# Minibinder design against a Thermus DUF429 protein

The binder covers a patch of a DUF429 domain-containing protein from Thermus, where an exposed tryptophan and short stretches of strand lie among loops and helices. All structures and effects on binding described here are computed, not measured.

Target sequence: MVRMGVDPGAWISAVAVVRVEREEAEILHAEMVPNELLSSRVADLVEAHGVEEAVIERPSKGPWKRGVSKEHLKVLKAVGDEVEKVLEERGVSVKRPLPSRADAWYGEGSPGWRQRLTGLLRPSEEDVRAVLRGLARRKALKGPVPRTKHLVDAVGMTLV

Starting binder, 63 residues: MTPDEVVEDVFRRAAEAERGREVLRAMTPAEREELKESIRDLYIEVGAEYLDVLVAAMRRDDD

Predicted structure:
């Protein structure tokens, strides 16, 4: 199965395309894309790789505690919504997970994608990166593991 | 150029237009740092190819 992972940013977003098999995966494409080009690049990548399913990270409400404005969160949501529209128009099944449930201690809902990938309650970016590196070391993930935060997230989303 | 020098170049070029100055001024410190990180990631992973597109988008007047 070919999956796309999208980590929306306010101006620049991360896109990864990963072929996911039962016991191995291959990174087919990983790219930081200015939002001005995002819809067209997503459409092109779907056609080029035969993308079947996509995972687009939802903005976390936790950014209020880190000084991010409501307007910024609206932009992140709008970016993800537009990419979802482009994908659905092309028959791609789309999921919109949270990265982690900061309030998982309160017993609500399903775990976020970082929690599912790592098995940790409060997974960091470095925990995600470590999982990807471990998979690469065991030859279960082919292609170069990105070193940058947003692309690591985009790849990680495809694996859960 | 270093990734930090690239970030400063993008911000300087965006600020050459009134709209770019408004965009940069409206950002919170956290939002500004996130943009800097994204520009670094763009440069590290893709190189200089998309920087002009980003600068143009930041300067565009959306009446």
């Amino acid at each position: 199965m070919v999956r796309m992972g999208v980590d929306p940013g306010a101006w620049i977003s991360a896109v990864a395309v990963v072929r996911v098999e039962r016991e191995e995966a291959e990174i087919l494409h990983a790219e930081m894309v200015p939002n001005e080009l995002l819809s067209s690049r997503v459409a092109d990548l779907v056609e080029a790789h035969g993308v079947e399913e996509a995972v687009i990270e939802r903005p976390s409400k936790g950014p209020w505690k880190r000084g991010v404005s409501k307007e910024h969160l609206k932009v992140l949501k709008a970016v993800g919504d537009e990419v979802e529209k482009v994908l659905e128009e092309r028959g791609v099944s789309v999921k919109r997970p949270l990265p982690s449930r900061a309030d998982a201690w309160y017993g609500e809902g399903s775990p976020g994608w970082r929690q599912r990938l790592t098995g940790l309650l409060r997974p960091s970016e470095e925990d995600v990166r470590a999982v990807l590196r471990g998979l690469a070391r065991r030859k279960a993930l082919k292609g170069p593991v990105p070193r940058t935060k947003h692309l690591v997230d985009a790849v990680g989303m495809t694996l859960v | 150029m270093t990734p930090d020098e690239v970030v400063e170049d993008v911000f300087r070029r965006a600020a050459e237009a009134e709209r770019g100055r408004e965009v940069l001024r409206a950002m919170t410190p956290a939002e500004r740092e996130e943009l800097k990180e994204s520009i670094r990631d763009l440069y590290i992973e893709v190189g200089a190819e998309y920087l002009d597109v980003l600068v143009a988008a930041m300067r565009r007047d959306d009446d």

The binder faces this surface mainly with its third and fourth helices. Target residues are labelled as such, and all others belong to the binder. Each mutant is built on the running best and compared with it.

## The flanks, at target Ser69 and Thr148

E31K/L54D changes Glu31, which hydrogen-bonds to target Ser69 and touches target Val68 and His72, and Leu54, which lies against target Trp11 and Ile12. The predicted binding outlook is strongly negative. No reliable complex emerges. Lost hydrogen bonds or a charge on a hydrophobic patch could each be responsible.

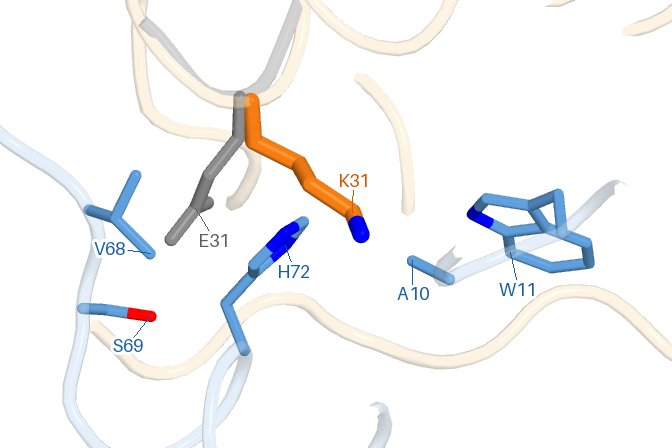
E31K beside target Val68, Ser69 and His72, with the old side chain gray, the new one orange and target residues blue. In every panel, a dashed line is a polar contact in that particular model; some don't hold up in repeat predictions, and the text doesn't count them.

I44L alters a third-helix residue resting on target Thr148. The expected consequence for complex formation is a large loss. The binder has no dependable placement. Since the two side chains are isomers, shape probably matters here.

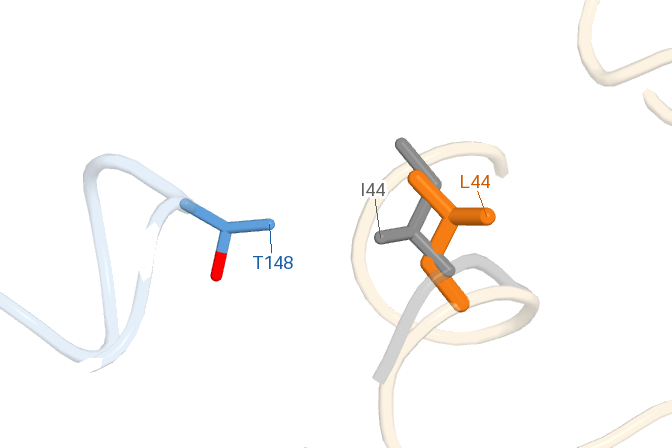
I44L beside target Thr148.

E34D shortens a third-helix residue with no consistent target contact. This probably lowers affinity, according to the prediction. Asp34 grazes target His150, and Ser38 gains a hydrogen bond to it. These contacts do not explain the loss, though aspartate generally suits helices less well than glutamate.

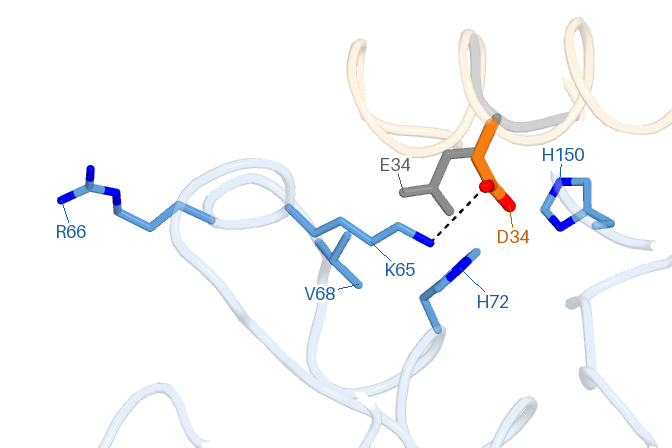
E34D near target Arg66, Val68 and His150.

## The patch around target Trp11 and Ile12, and its rim

L35R/I44V changes Leu35, which covers target Trp11, and trims Ile44 at target Thr148. Predicted engagement is greatly reduced relative to the running best. The complex is left uncertain. Arginine may be too polar for this spot, but valine could also cost packing.

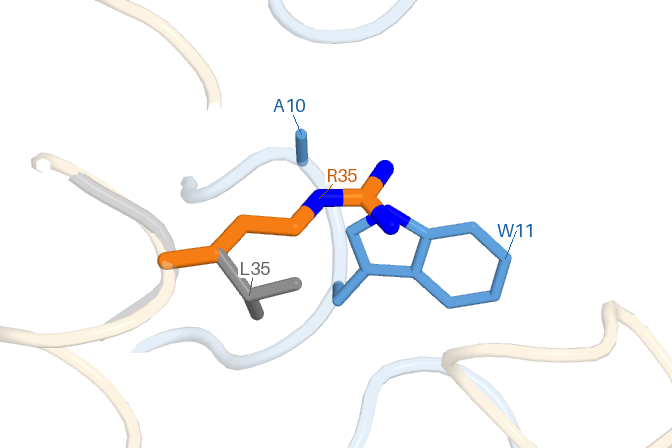
L35R beside target Ala10 and Trp11.

L42F enlarges a third-helix residue seated on target Ile12 and Met32. Put simply, the mutant is expected to stick far less tightly. It finds no convincing position, perhaps because a rigid ring cannot fit where leucine does.

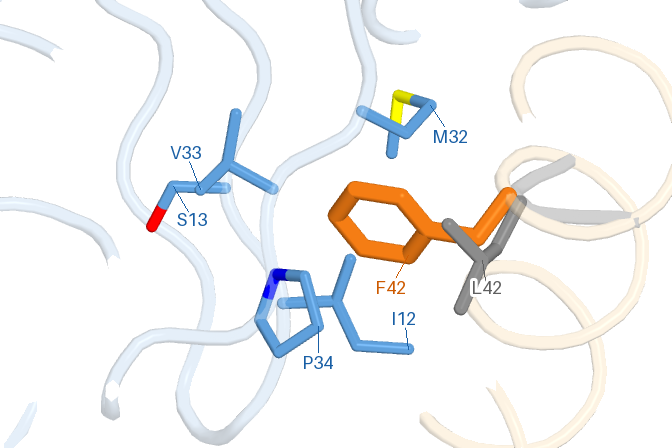
L42F among target Ile12, Met32 and Pro34.

V53E/R60E replaces Val53, which touches target Glu36 and Leu37, and Arg60, the salt-bridge partner of that glutamate. Modelled recognition of the target is much poorer. No trustworthy arrangement results. Both substitutions bring negative charge toward target Glu36, so repulsion is a plausible cause.

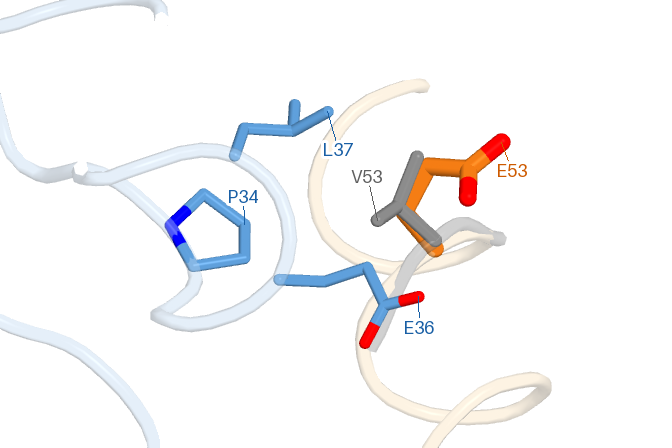
V53E beside target Pro34, Glu36 and Leu37.

L54R changes only the fourth-helix leucine on target Trp11 and Ile12. Its computed outlook is sharply negative. The binder's position becomes doubtful. Together with the earlier aspartate mutant, this suggests that the patch needs a nonpolar partner.

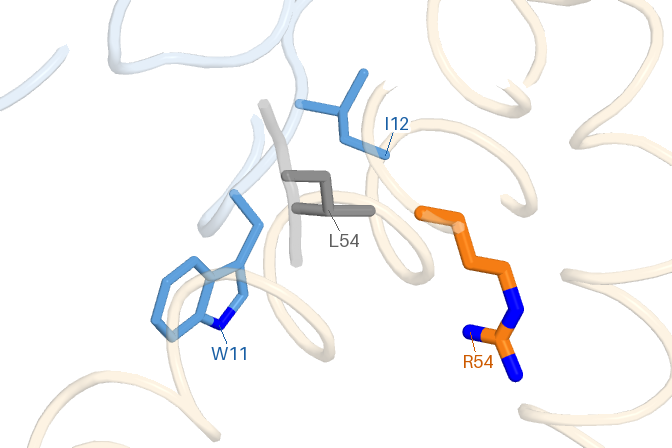
L54R beside target Trp11 and Ile12.

T28S/I44A shrinks loop residue Thr28, which hydrogen-bonds to the backbone of target Gly67, and Ile44 at target Thr148. The prediction is a large loss in complex formation. No credible complex forms. Serine keeps a hydroxyl whereas alanine gives up most of a side chain, so position 44 is the likelier cause, though this pair cannot prove it.

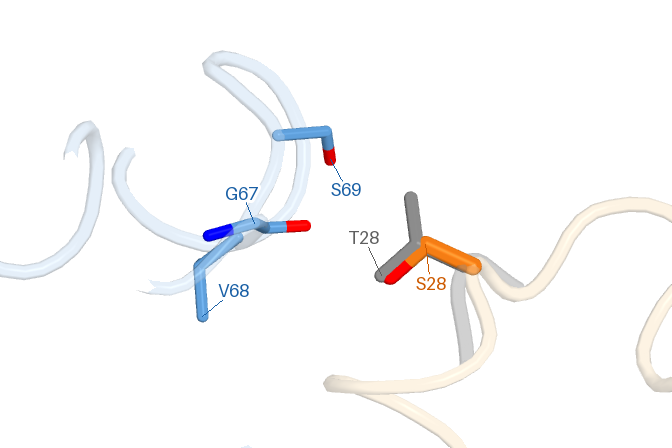
T28S beside target Gly67, Val68 and Ser69.

S38Y/D41V alters two third-helix residues, Ser38 on target Ile12 and Asp41 on target Met32 and Thr148. Modelled affinity drops steeply. The placement is unreliable. Tyrosine may crowd the interface, and branched valine may fit the helix poorly.

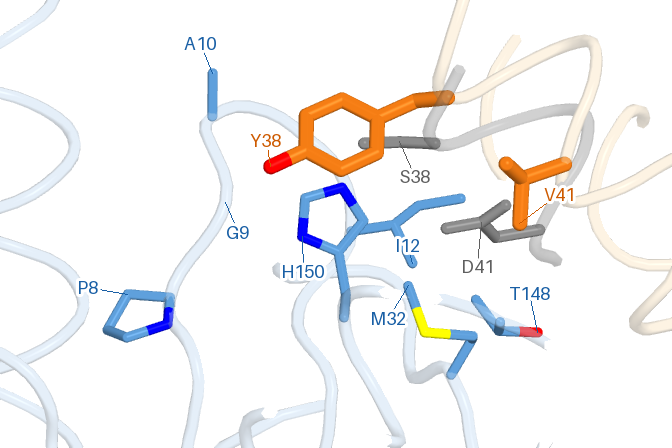
S38Y/D41V near target Ile12, Met32, Thr148 and His150.

## The strand at target Met32 and the nearby acids

V46N/R59Q changes Val46, which only brushes target Glu31 and Met32, and Arg59, which has no lasting target contact. Predicted engagement improves, and this mutant becomes the running best. Asn46 sits against target Met32 and hydrogen-bonds to its backbone, while Glu45 adds a bond to the backbone of target Thr148. Gln59 still makes no steady contact. An amide pairing with the strand is the likelier source of the gain, although the substitutions are not tested separately.

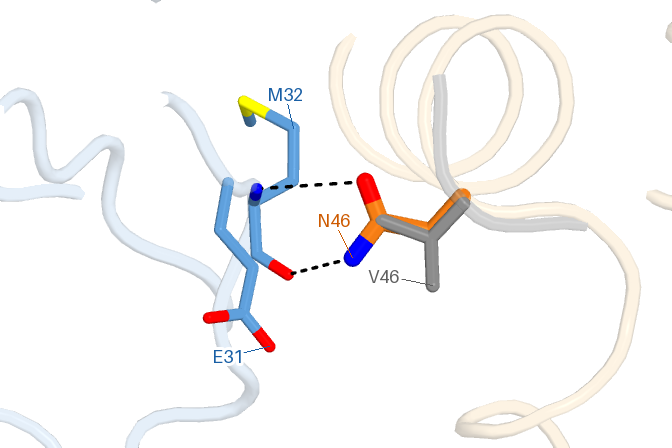
V46N beside target Glu31 and Met32.

N46D turns that amide, bonded to target Met32, into an acid. The binder is expected to hold less tightly, so Asn46 stays. Asp46 keeps the backbone bond but loses the packing. Ala57 gains contact with target Trp11, yet Glu45 loses its hydrogen bonds to target Thr148, and binder Glu31 leaves target Val68. A negative charge near target Glu31 may unsettle the fit.

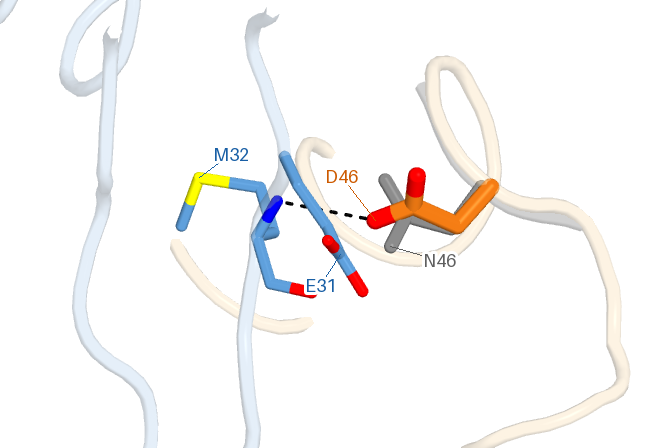
N46D beside target Glu31 and Met32.

I39V/R60K changes Ile39, in slight contact with target Ile12, and Arg60, paired with target Glu36. Computed recognition is about the same, and the running best is retained. Val39 still skims target Ile12 and Lys60 keeps the salt bridge, although Val53 loses contact with target Glu36. Either positive side chain appears to serve at 60.

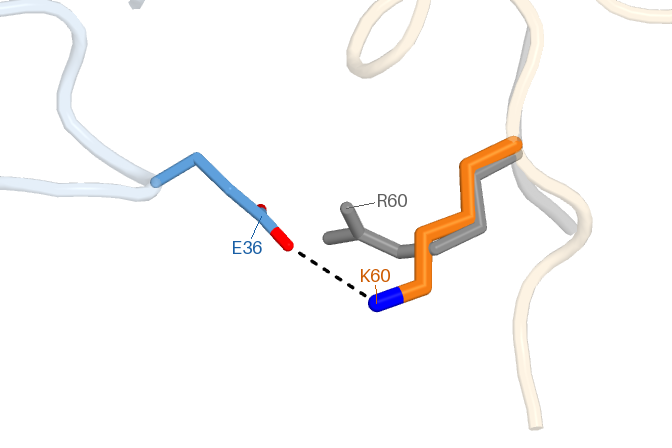
R60K beside target Glu36.

D41A removes the carboxylate lying against target Met32 and Thr148. The predicted outlook is positive, making this the running best. Ala41 keeps both contacts, and Ile44 now also reaches target Arg147. Alanine probably avoids the cost of partly burying a charge, and it favors the helix.

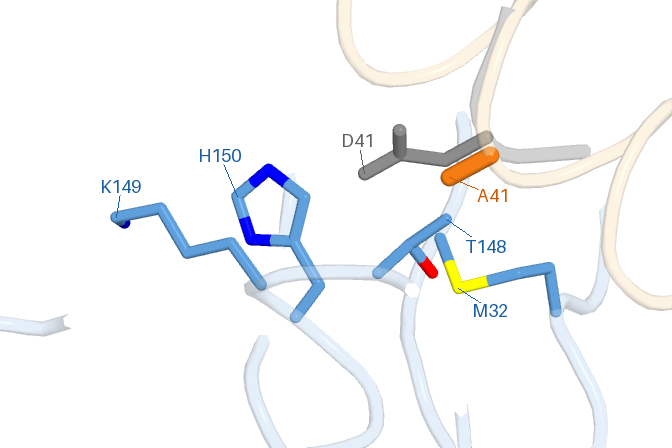
D41A near target Met32, Thr148, Lys149 and His150.

## From the target's Thr148 loop across to its Gly67 loop

E45R/R60Y replaces Glu45, which hydrogen-bonds to target Arg147 and Thr148 and touches target Met32, Pro146 and Leu151, along with Arg60 at target Glu36. A large loss in complex formation is predicted. No well-defined complex remains. Arginine cannot accept hydrogen bonds as glutamate does, and tyrosine cannot form the salt bridge, so either could be at fault.

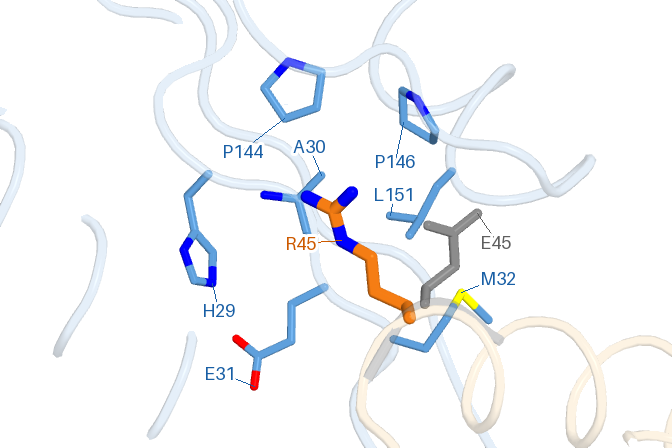
E45R near target Met32, Pro146 and Leu151.

A41Y/R60E puts a ring in place of Ala41, on target Met32 and Thr148, and reverses the charge facing target Glu36. Affinity is predicted to fall greatly. The binder shifts: Tyr41 meets target Lys70, Leu73 and Lys74, and Glu60 pairs with target Arg122. Thr28 and binder Glu31 lose their backbone bonds to target Gly67 and Ser69. Crowding, repulsion or both may displace it.

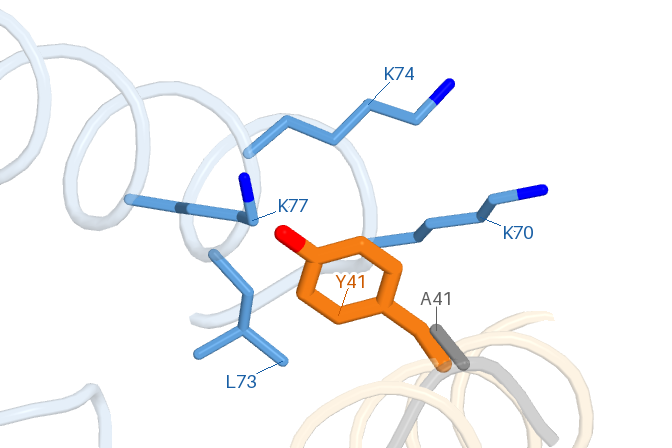
A41Y near target Lys70, Leu73 and Lys74.

A41L/L54G enlarges Ala41 at target Met32 and Thr148 and strips the side chain from Leu54 at target Trp11 and Ile12. Expected engagement is far below the running best. The placement cannot be trusted. Glycine would uncover the patch and weaken the helix, while leucine may be too large at 41.

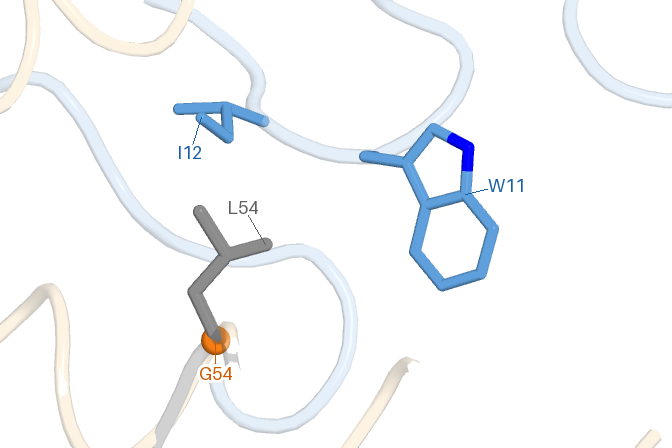
L54G beside target Trp11 and Ile12.

T28F/L42M replaces Thr28, bonded to the backbone of target Gly67, and Leu42, on target Ile12 and Met32. This binder is predicted to stick more tightly and becomes the running best. Phe28 trades the hydrogen bond for packing along target Gly67, Val68 and Ser69. Met42 keeps the leucine's contacts and adds target Pro34. Asn46 gains contact with target Glu31 and Tyr50 with target Val33, while Glu45 leaves target Met32. Flexible methionine may fit where phenylalanine could not, but either substitution could supply the gain.

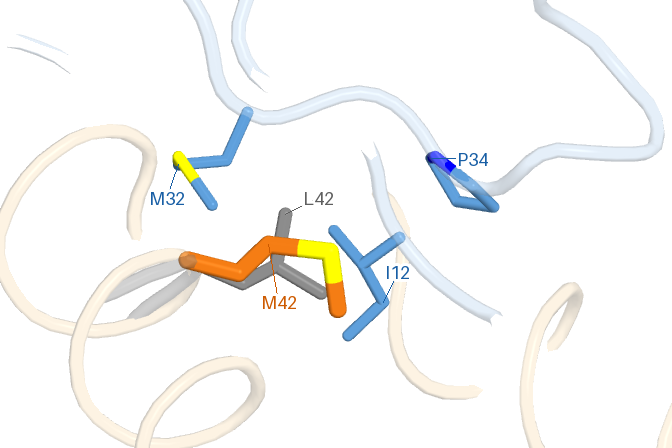
L42M among target Ile12, Met32 and Pro34.

## The whole interface

The best design overall carries T28F/D41A/L42M/V46N/R59Q. Its predicted binding is far better than that of the starting binder, and its interface is modelled with confidence.

Final binder: MTPDEVVEDVFRRAAEAERGREVLRAMFPAEREELKESIRAMYIENGAEYLDVLVAAMQRDDD

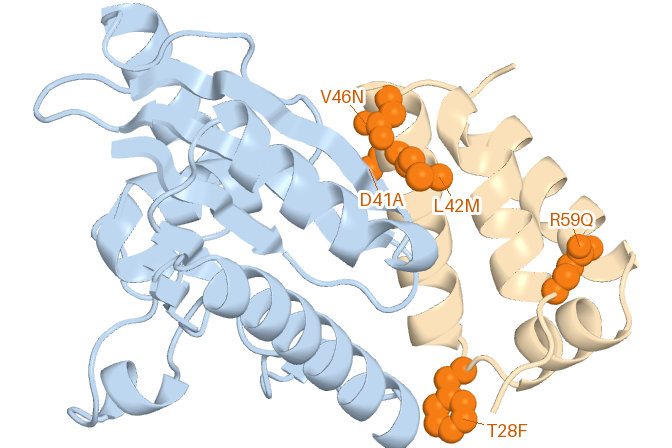
The final complex, with the target pale blue, the binder pale orange and side chains that differ from the start as orange spheres.

The predictions favor a nonpolar cover over target Trp11 and Ile12, supplied by Val23, Met27, Leu35, Leu54 and Met58, with Leu54 the best tested. Along the third helix they favor close-fitting shapes: alanine at 41, methionine or leucine at 42, and isoleucine at 44. Phe28 on the target's Gly67 loop is favored in combination with Met42.

Around this core, the preferred polar groups are a neutral amide at 46 for the backbone of target Met32, and arginine or lysine at 60 for target Glu36. The best design also keeps binder Glu31 bonded to target Ser69, Glu45 to target Arg147 and Thr148, and Tyr50 to target Glu31, and it pairs Glu37 with target Lys149. None of these last four positions is tested alone.

Single substitutions argue against arginine at 54, phenylalanine at 42, leucine at 44, and aspartate at 34, 41 or 46. With less certainty, paired substitutions warn against bulk at 38 or 41, charge at 35, positive residues at 31 or 45, and acids facing target Glu36.